# Tuning an antibody against an EthD domain, swap by swap

The surface this antibody covered on its target, an EthD domain-containing protein, combined helices with neighboring loops. Acidic side chains dotted the patch, alongside a tyrosine, arginines and a nonpolar stretch of valines and prolines.

Target: MIKVTVFYENEEGKSFDFDYYCNTHMPMVQERLTTFGMRYYNVEKGISDADPSAPPIYTAIGYLFFNDVDGVHEGFKTHGRELVGDVPNFTDISPKFLISELIA

Starting antibody Fv: VH: QITLKESGPTLVKPTQTLTLTCTFSGFSLSTIGTAVSWIRQPPGKALEWLASIFSSDRKSNNPSLKSRLTVTKDTSKNQVVLTMTNMDPVDTATYYCARTVKINKVTPGFDIWGQGTLVTVSS VL: DIQMTQSPSSLSTSVGDRVTITCRASQDVNEFVAWYQQKPGKAPKLLIYAADELLSGVASRFSGSGSGTDFTFTISSLQPEDVATYFCQQAFVAPFTFGQGTKLEIK

A model of the two together, with the target as the first chain:
Amino acid sequence: MIKVTVFYENEEGKSFDFDYYCNTHMPMVQERLTTFGMRYYNVEKGISDADPSAPPIYTAIGYLFFNDVDGVHEGFKTHGRELVGDVPNFTDISPKFLISELIA
Amino acid sequence: QITLKESGPTLVKPTQTLTLTCTFSGFSLSTIGTAVSWIRQPPGKALEWLASIFSSDRKSNNPSLKSRLTVTKDTSKNQVVLTMTNMDPVDTATYYCARTVKINKVTPGFDIWGQGTLVTVSS
Amino acid sequence: DIQMTQSPSSLSTSVGDRVTITCRASQDVNEFVAWYQQKPGKAPKLLIYAADELLSGVASRFSGSGSGTDFTFTISSLQPEDVATYFCQQAFVAPFTFGQGTKLEIK
């Protein structure tokens, strides 16, 4: 199982629209990437740092779960313009990406 | 036909607060993926994006001006309002409101602009 | 902030000539660059978005290309009505930033 993690760092003065992300963006991502082996996604909202009195390091994290890495590359090659081009509709934060393999 | 029009004072004194209204027709700011933005252009200089307000009520402000800017909307009146505090002569510019929508599944920048209003800041 | 550096700042050429304007982003903006035309006393008009997509109703002599940091705007055959200032803009991440402009004139 391959996981694509999309990090949105918590930055002062930047905004994130969870309703758009959960109800418009991520469903679109699923619909476009299903035929490339994307199985499902999760979304996390940051609560705090490990110190519960400190703000979270990340405002939000998106997770995409794929059968294999080739599906990730081909899916984003085919649909990346649309998927990445939608980011300004829900956030000022520049996303960071990690492609990883689930080993445990 | 889609139109936007800026209205408000054309002359403001230093330290005063500027309030501009963008009145638009031919589209709704309640449509998902729609935004209205404010952009200014000092005479003979580059365009500067100021702020955007989205159909979701998300707001995005230029960080260089964020403490001075407030953007609000009234969807029922098809209006967006920019408030800018502590005006200075360097803020003299033509102020535009503009629309953003998705075109061919992407967000293209600013596809329809108002005519602009020149705001002069002088003592 | 992503700086957009536009070149040249002005250009004087003849009707029918090919015009090329470049724009360089200080950071990778993928393909999310727009090109605008602005005539004196008028608002900017969007011509091209996503580096290479021509807006509906815009003449086919206008085109764009590029990705990453280097972008090009082209008029294949300059017409008299194309006399204007042209701007690039990155539409990738806020704050959305514009080039300084290229003033296009006819000899």

Every structure and outcome here came from computational prediction, and no binding was measured. Antibody residues carry HC (heavy chain) or LC (light chain), and residues without either belong to the target. Numbering runs sequentially along each chain, not by an antibody scheme. Each variant was compared with the parent sequence, the best design up to that point.

## 1. HC Arg58Tyr and HC Ser60Tyr

HC Arg58 formed a salt bridge with target Asp92, hydrogen-bonded to Ser15 and the backbone of Pro88 and Phe90, and lay against Asp17 and Thr91. HC Ser60 also hydrogen-bonded to Asp92. Turning both into tyrosine was expected to hurt badly. No reliable binding pose emerged, perhaps because bulky, neutral rings could not reproduce that polar network.

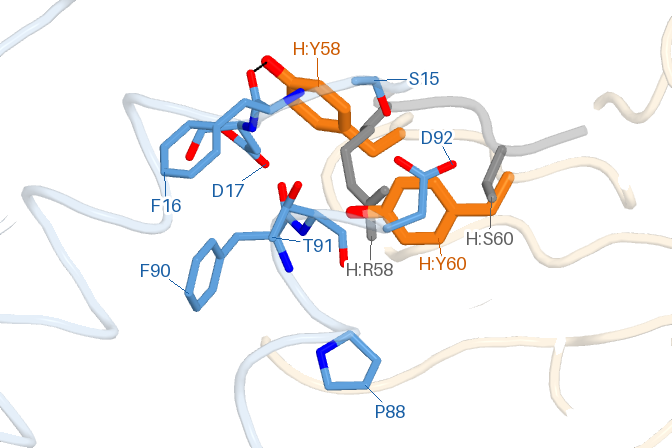
HC Arg58Tyr and HC Ser60Tyr near target Ser15 and Asp92, with old side chains gray, new ones orange and target residues blue. Only one of the repeated predictions is pictured each time, with dashes for its possible hydrogen bonds; some don't hold up in repeat predictions, and the text doesn't count them.

## 2. HC Pro108Ala

HC Pro108, in CDR-H3, had no consistent contact with the target. Alanine there was expected to hurt. It made no steady contact either, although HC Thr107 gained a hydrogen bond to the Gly85 backbone. The contacts did not explain the setback.

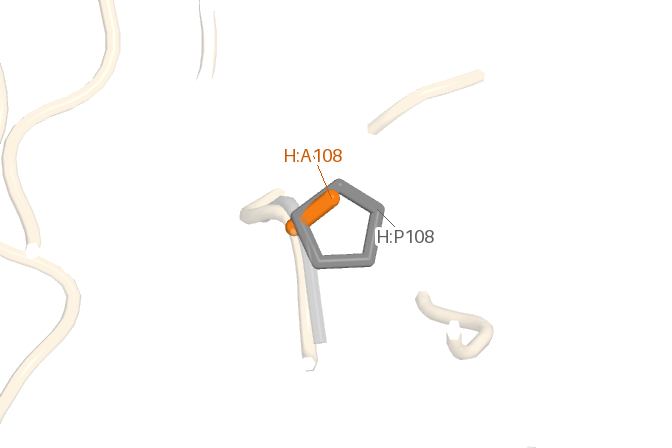
HC Pro108Ala, with no target residue close enough to draw.

## 3. HC Ile32Gln and HC Phe54Thr

HC Ile32 rested on target Tyr20, and HC Phe54 on Asn89. These swaps were expected to hurt severely, and the antibody could no longer be placed with confidence. Losing nonpolar packing surface was a plausible cause, though neither swap was tested alone.

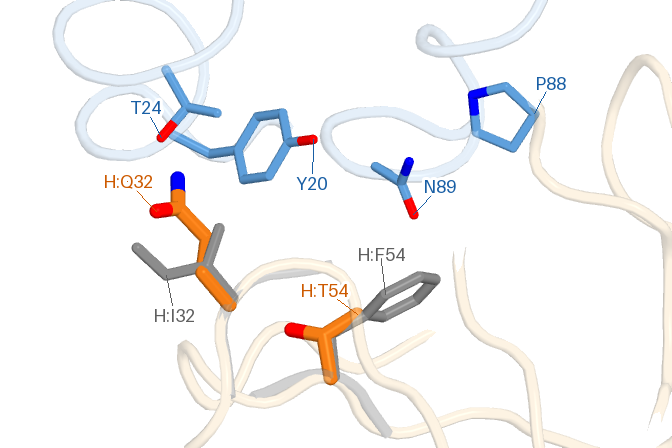
HC Ile32Gln and HC Phe54Thr, overlaid on the parent pose near target Tyr20 and Asn89.

## 4. HC Lys105Met and LC Glu31Tyr

HC Lys105 touched target Glu82 but sat near the like charge of Arg32, while LC Glu31 formed a salt bridge with Arg81. Replacing both with neutral residues was expected to hurt a great deal. The pose became uncertain. Any relief from repulsion may have been outweighed by removing a charged partner of Arg81.

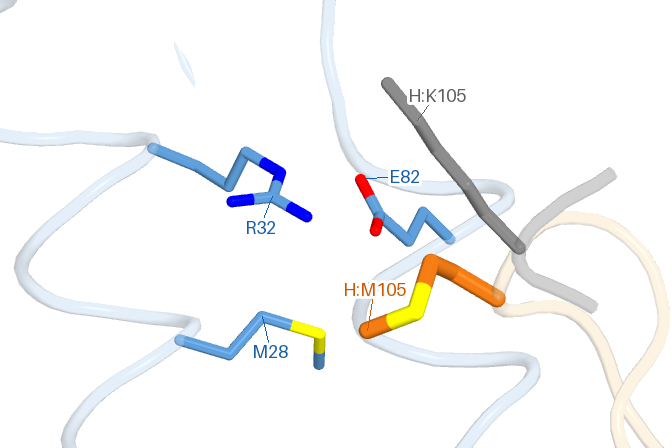
HC Lys105Met, overlaid on the parent pose beside target Met28, Arg32 and Glu82.

## 5. HC Arg58Ser

This swap shortened the CDR-H2 side chain that linked target Ser15, Asp92 and nearby backbone. On its own, it was expected to hurt sharply. No convincing complex formed, probably because serine lacked both arginine's reach and its charge.

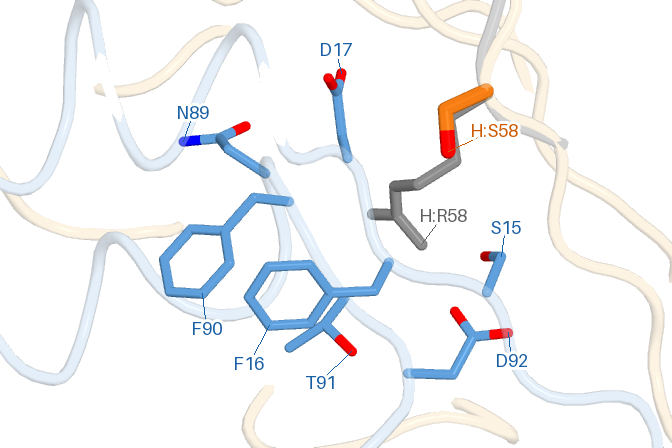
HC Arg58Ser, overlaid on the parent pose near target Ser15, Phe90 and Asp92.

## 6. LC Val93Ile

LC Val93, in CDR-L3, only grazed target Asp92 and Ser94. Isoleucine was expected to help, and it joined the parent sequence. The new side chain settled against Ser94, suggesting that an extra carbon closed a small gap while preserving the branched shape.

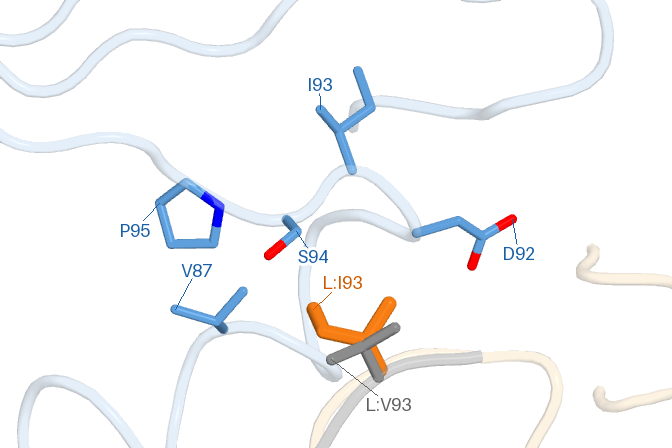
LC Val93Ile beside target Asp92, Ser94 and Pro95.

## 7. HC Ile32Leu and HC Ser60Asp

One swap reshaped the side chain on target Tyr20, and the other replaced a hydroxyl bonded to Asp92. Together they were expected to hurt greatly, leaving no dependable pose. An acid beside Asp92 was probably repelled, though leucine's different branching could also have mattered.

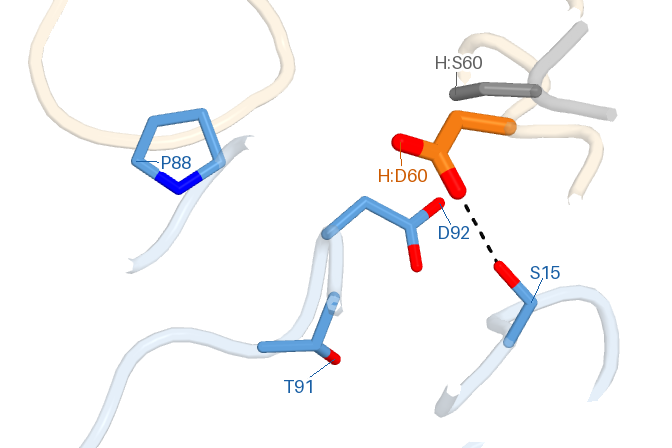
HC Ser60Asp near target Ser15, Thr91 and Asp92.

## 8. HC Gly33Leu and HC Lys102Leu

HC Gly33 lightly brushed target Tyr20 and Asn89, while HC Lys102 formed a salt bridge with Asp86. Leucine at both sites was expected to hurt badly. The prediction found no clear placement, which could have reflected the missing salt bridge, crowding where glycine had been, or both.

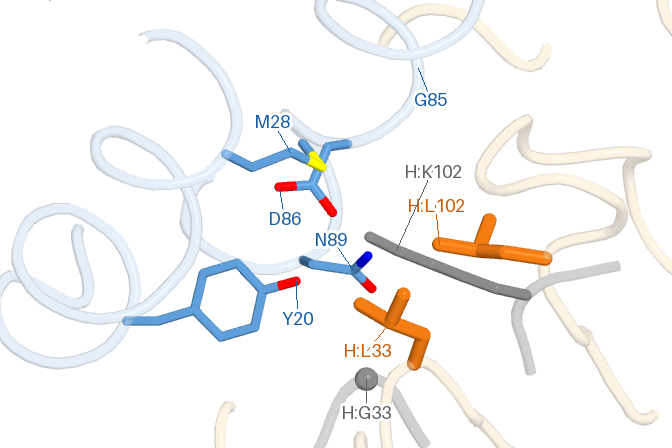
HC Gly33Leu and HC Lys102Leu near target Tyr20, Asp86 and Asn89.

## 9. HC Gly33Asp and HC Thr100Arg

HC Gly33 offered only its glancing touch on Tyr20 and Asn89, and HC Thr100 had no steady target partner. The charged pair was expected to help, and both swaps were carried forward.

HC Asp33 hydrogen-bonded to Tyr20, while HC Arg100 lay against Pro88. The new aspartate also sat near the like charge of Asp86. The added contacts may have outweighed that repulsion, or the arginine's positive charge may have softened it.

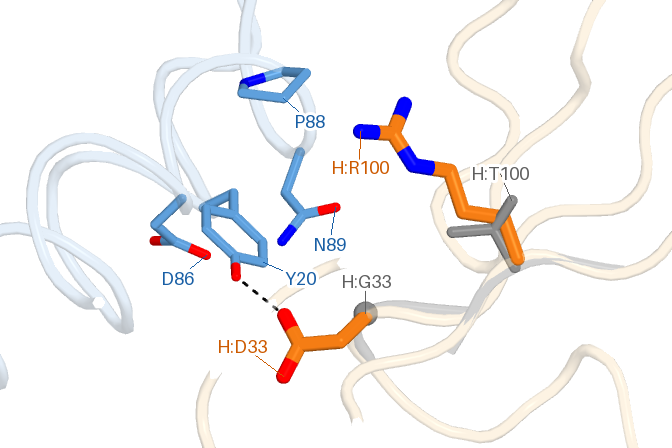
HC Gly33Asp and HC Thr100Arg among target Tyr20, Asp86, Pro88 and Asn89.

## 10. HC Pro108Val and LC Phe92Trp

HC Pro108 made no lasting target contact, whereas LC Phe92 leaned on Val84. This combination was expected to help and became the parent sequence.

HC Val108 still lacked a steady partner, but LC Trp92 spread across Val84, Val87, Pro88 and Pro95. The larger ring seemed well suited to that nonpolar patch, although an indirect contribution from the valine could not be excluded.

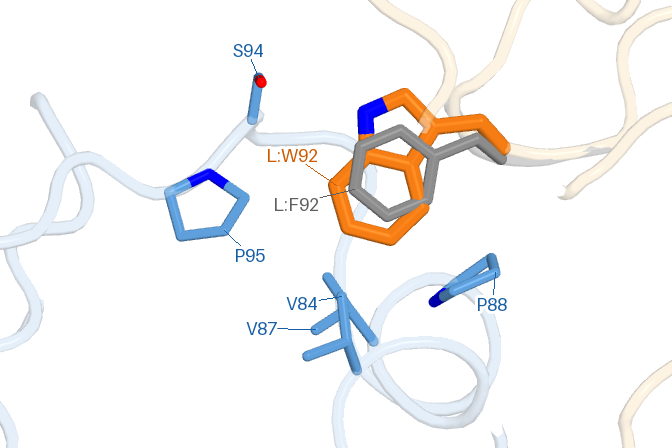
LC Phe92Trp beside target Val84, Val87, Pro88 and Pro95.

## 11. HC Arg100Thr and LC Trp92Phe

HC Arg100 touched Pro88, and LC Trp92 covered the valine and proline patch. Restoring both starting residues was expected to hurt substantially.

The threonine made no steady contact, and the phenylalanine reached only Val84 and Pro95, though HC Ile32 picked up Thr24. Thinner coverage around Pro88 was a likely cause. HC Asp33 also remained near Asp86, now without the arginine that may have balanced it.

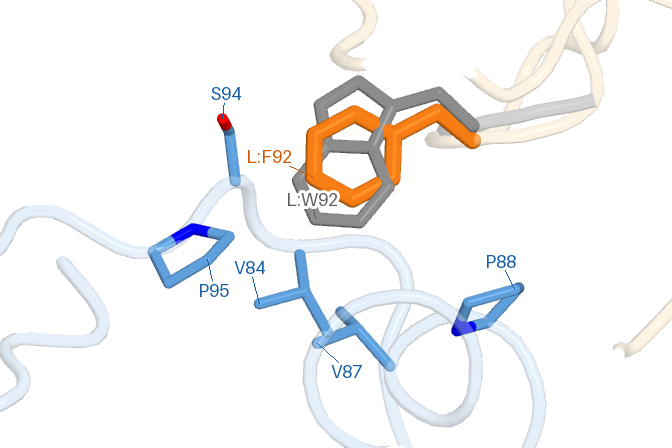
LC Trp92Phe beside target Val84, Val87, Pro88 and Pro95.

## 12. HC Lys105Gly and LC Phe32Leu

HC Lys105 lay against Glu82 near Arg32, and LC Phe32 covered Arg81, Val84 and Gly85. Shrinking both was expected to hurt.

Glycine hardly reached Glu82, while leucine touched Gly85 and Pro88. LC Asn30 gained contact with Val84, but HC Arg100 and LC Phe96 lost their packing against Pro88, as did LC Glu31 against Arg81. The smaller residues seemed to unsettle the surrounding fit.

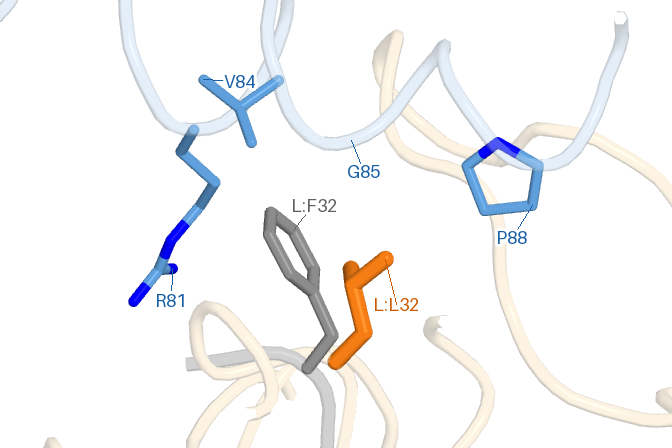
LC Phe32Leu near target Arg81, Val84, Gly85 and Pro88.

## 13. HC Arg58Ile

HC Arg58 still paired with Asp92 and hydrogen-bonded to Ser15 and the Pro88 backbone. Isoleucine was expected to hurt severely, and it yielded no trustworthy pose. Taken with the serine and tyrosine variants, this suggested that the site needed a long, positively charged hydrogen-bond donor.

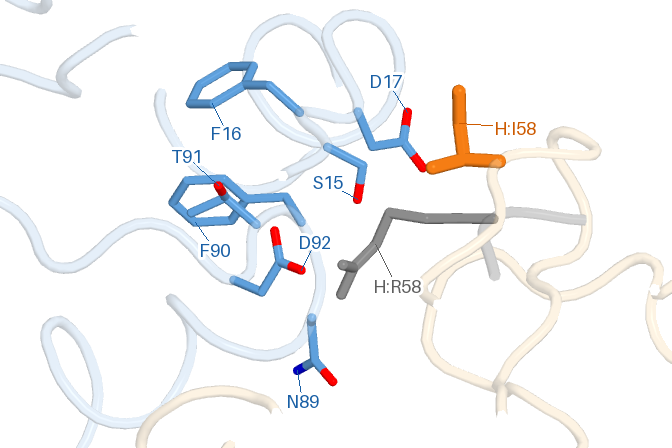
HC Arg58Ile near target Ser15, Phe90, Thr91 and Asp92.

## 14. HC Ile32Thr and HC Thr107Ile

HC Ile32 sat against Tyr20, and HC Thr107 hydrogen-bonded to Asn89 and the Gly85 backbone. Exchanging their identities was expected to hurt a great deal.

HC Thr32 lost steady contact, HC Ile107 merely rested on Gly85, and HC Arg100 came away from Pro88. Each site apparently received chemistry it did not favor, though their shares of the damage could not be separated.

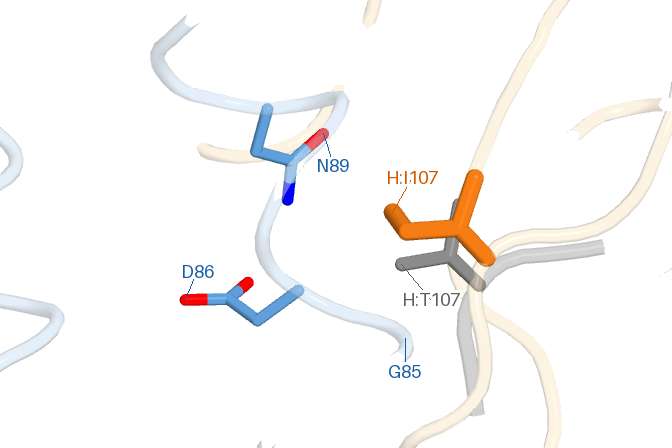
HC Thr107Ile beside target Gly85, Asp86 and Asn89.

## 15. HC Thr107Lys

Here the threonine bonded to Gly85 and Asn89 was changed alone. Lysine was expected to hurt badly, and the antibody's position became unreliable. Despite acidic Asp86 nearby, this spot seemed to prefer a compact hydroxyl to a long, charged chain.

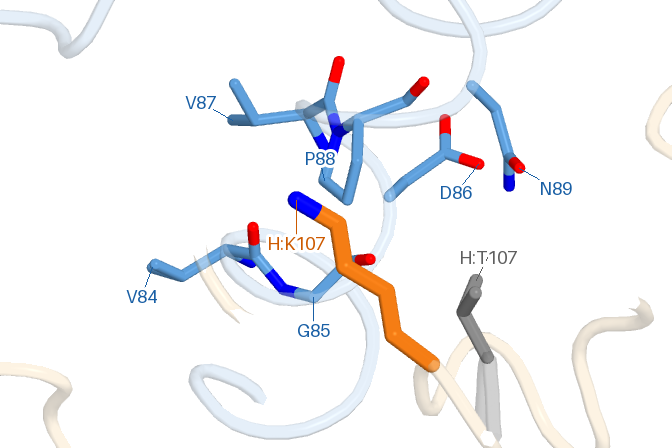
HC Thr107Lys, overlaid on the parent pose near target Gly85, Asp86 and Asn89.

## What this target wants from a binder

Variant 10 was the best overall and was predicted to be far better than the start. It carried HC Gly33Asp, HC Thr100Arg, HC Pro108Val, LC Phe92Trp and LC Val93Ile.

Final design: VH: QITLKESGPTLVKPTQTLTLTCTFSGFSLSTIDTAVSWIRQPPGKALEWLASIFSSDRKSNNPSLKSRLTVTKDTSKNQVVLTMTNMDPVDTATYYCARRVKINKVTVGFDIWGQGTLVTVSS VL: DIQMTQSPSSLSTSVGDRVTITCRASQDVNEFVAWYQQKPGKAPKLLIYAADELLSGVASRFSGSGSGTDFTFTISSLQPEDVATYFCQQAWIAPFTFGQGTKLEIK

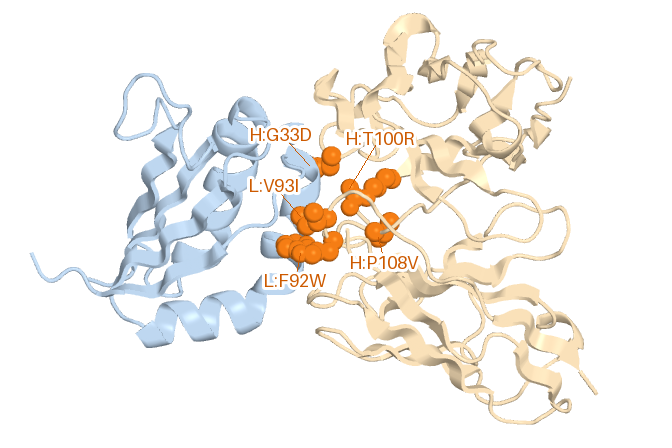
The final complex, with the target pale blue, the antibody pale orange and side chains that differ from the start as orange spheres.

The predictions favored keeping the polar anchors, most clearly arginine at HC 58 for Ser15 and Asp92, and a small hydroxyl at HC 107 for Gly85 and Asn89. The best design also retained HC Ser60 beside Asp92, HC Lys102 opposite Asp86, and the acidic LC Glu31, LC Asp52 and LC Glu53 around Arg81.

Around those anchors, they favored fuller packing, such as LC Ile93 against Ser94. Evidence from paired swaps supported a broad aromatic at LC 92 over the valines and prolines, phenylalanine at LC 32, isoleucine at HC 32 on Tyr20, and HC Asp33 accompanied by HC Arg100. They argued against replacing HC Arg58 or HC Thr107 and, less directly, against removing salt bridges, placing an acid beside Asp92 or thinning the cover over Pro88.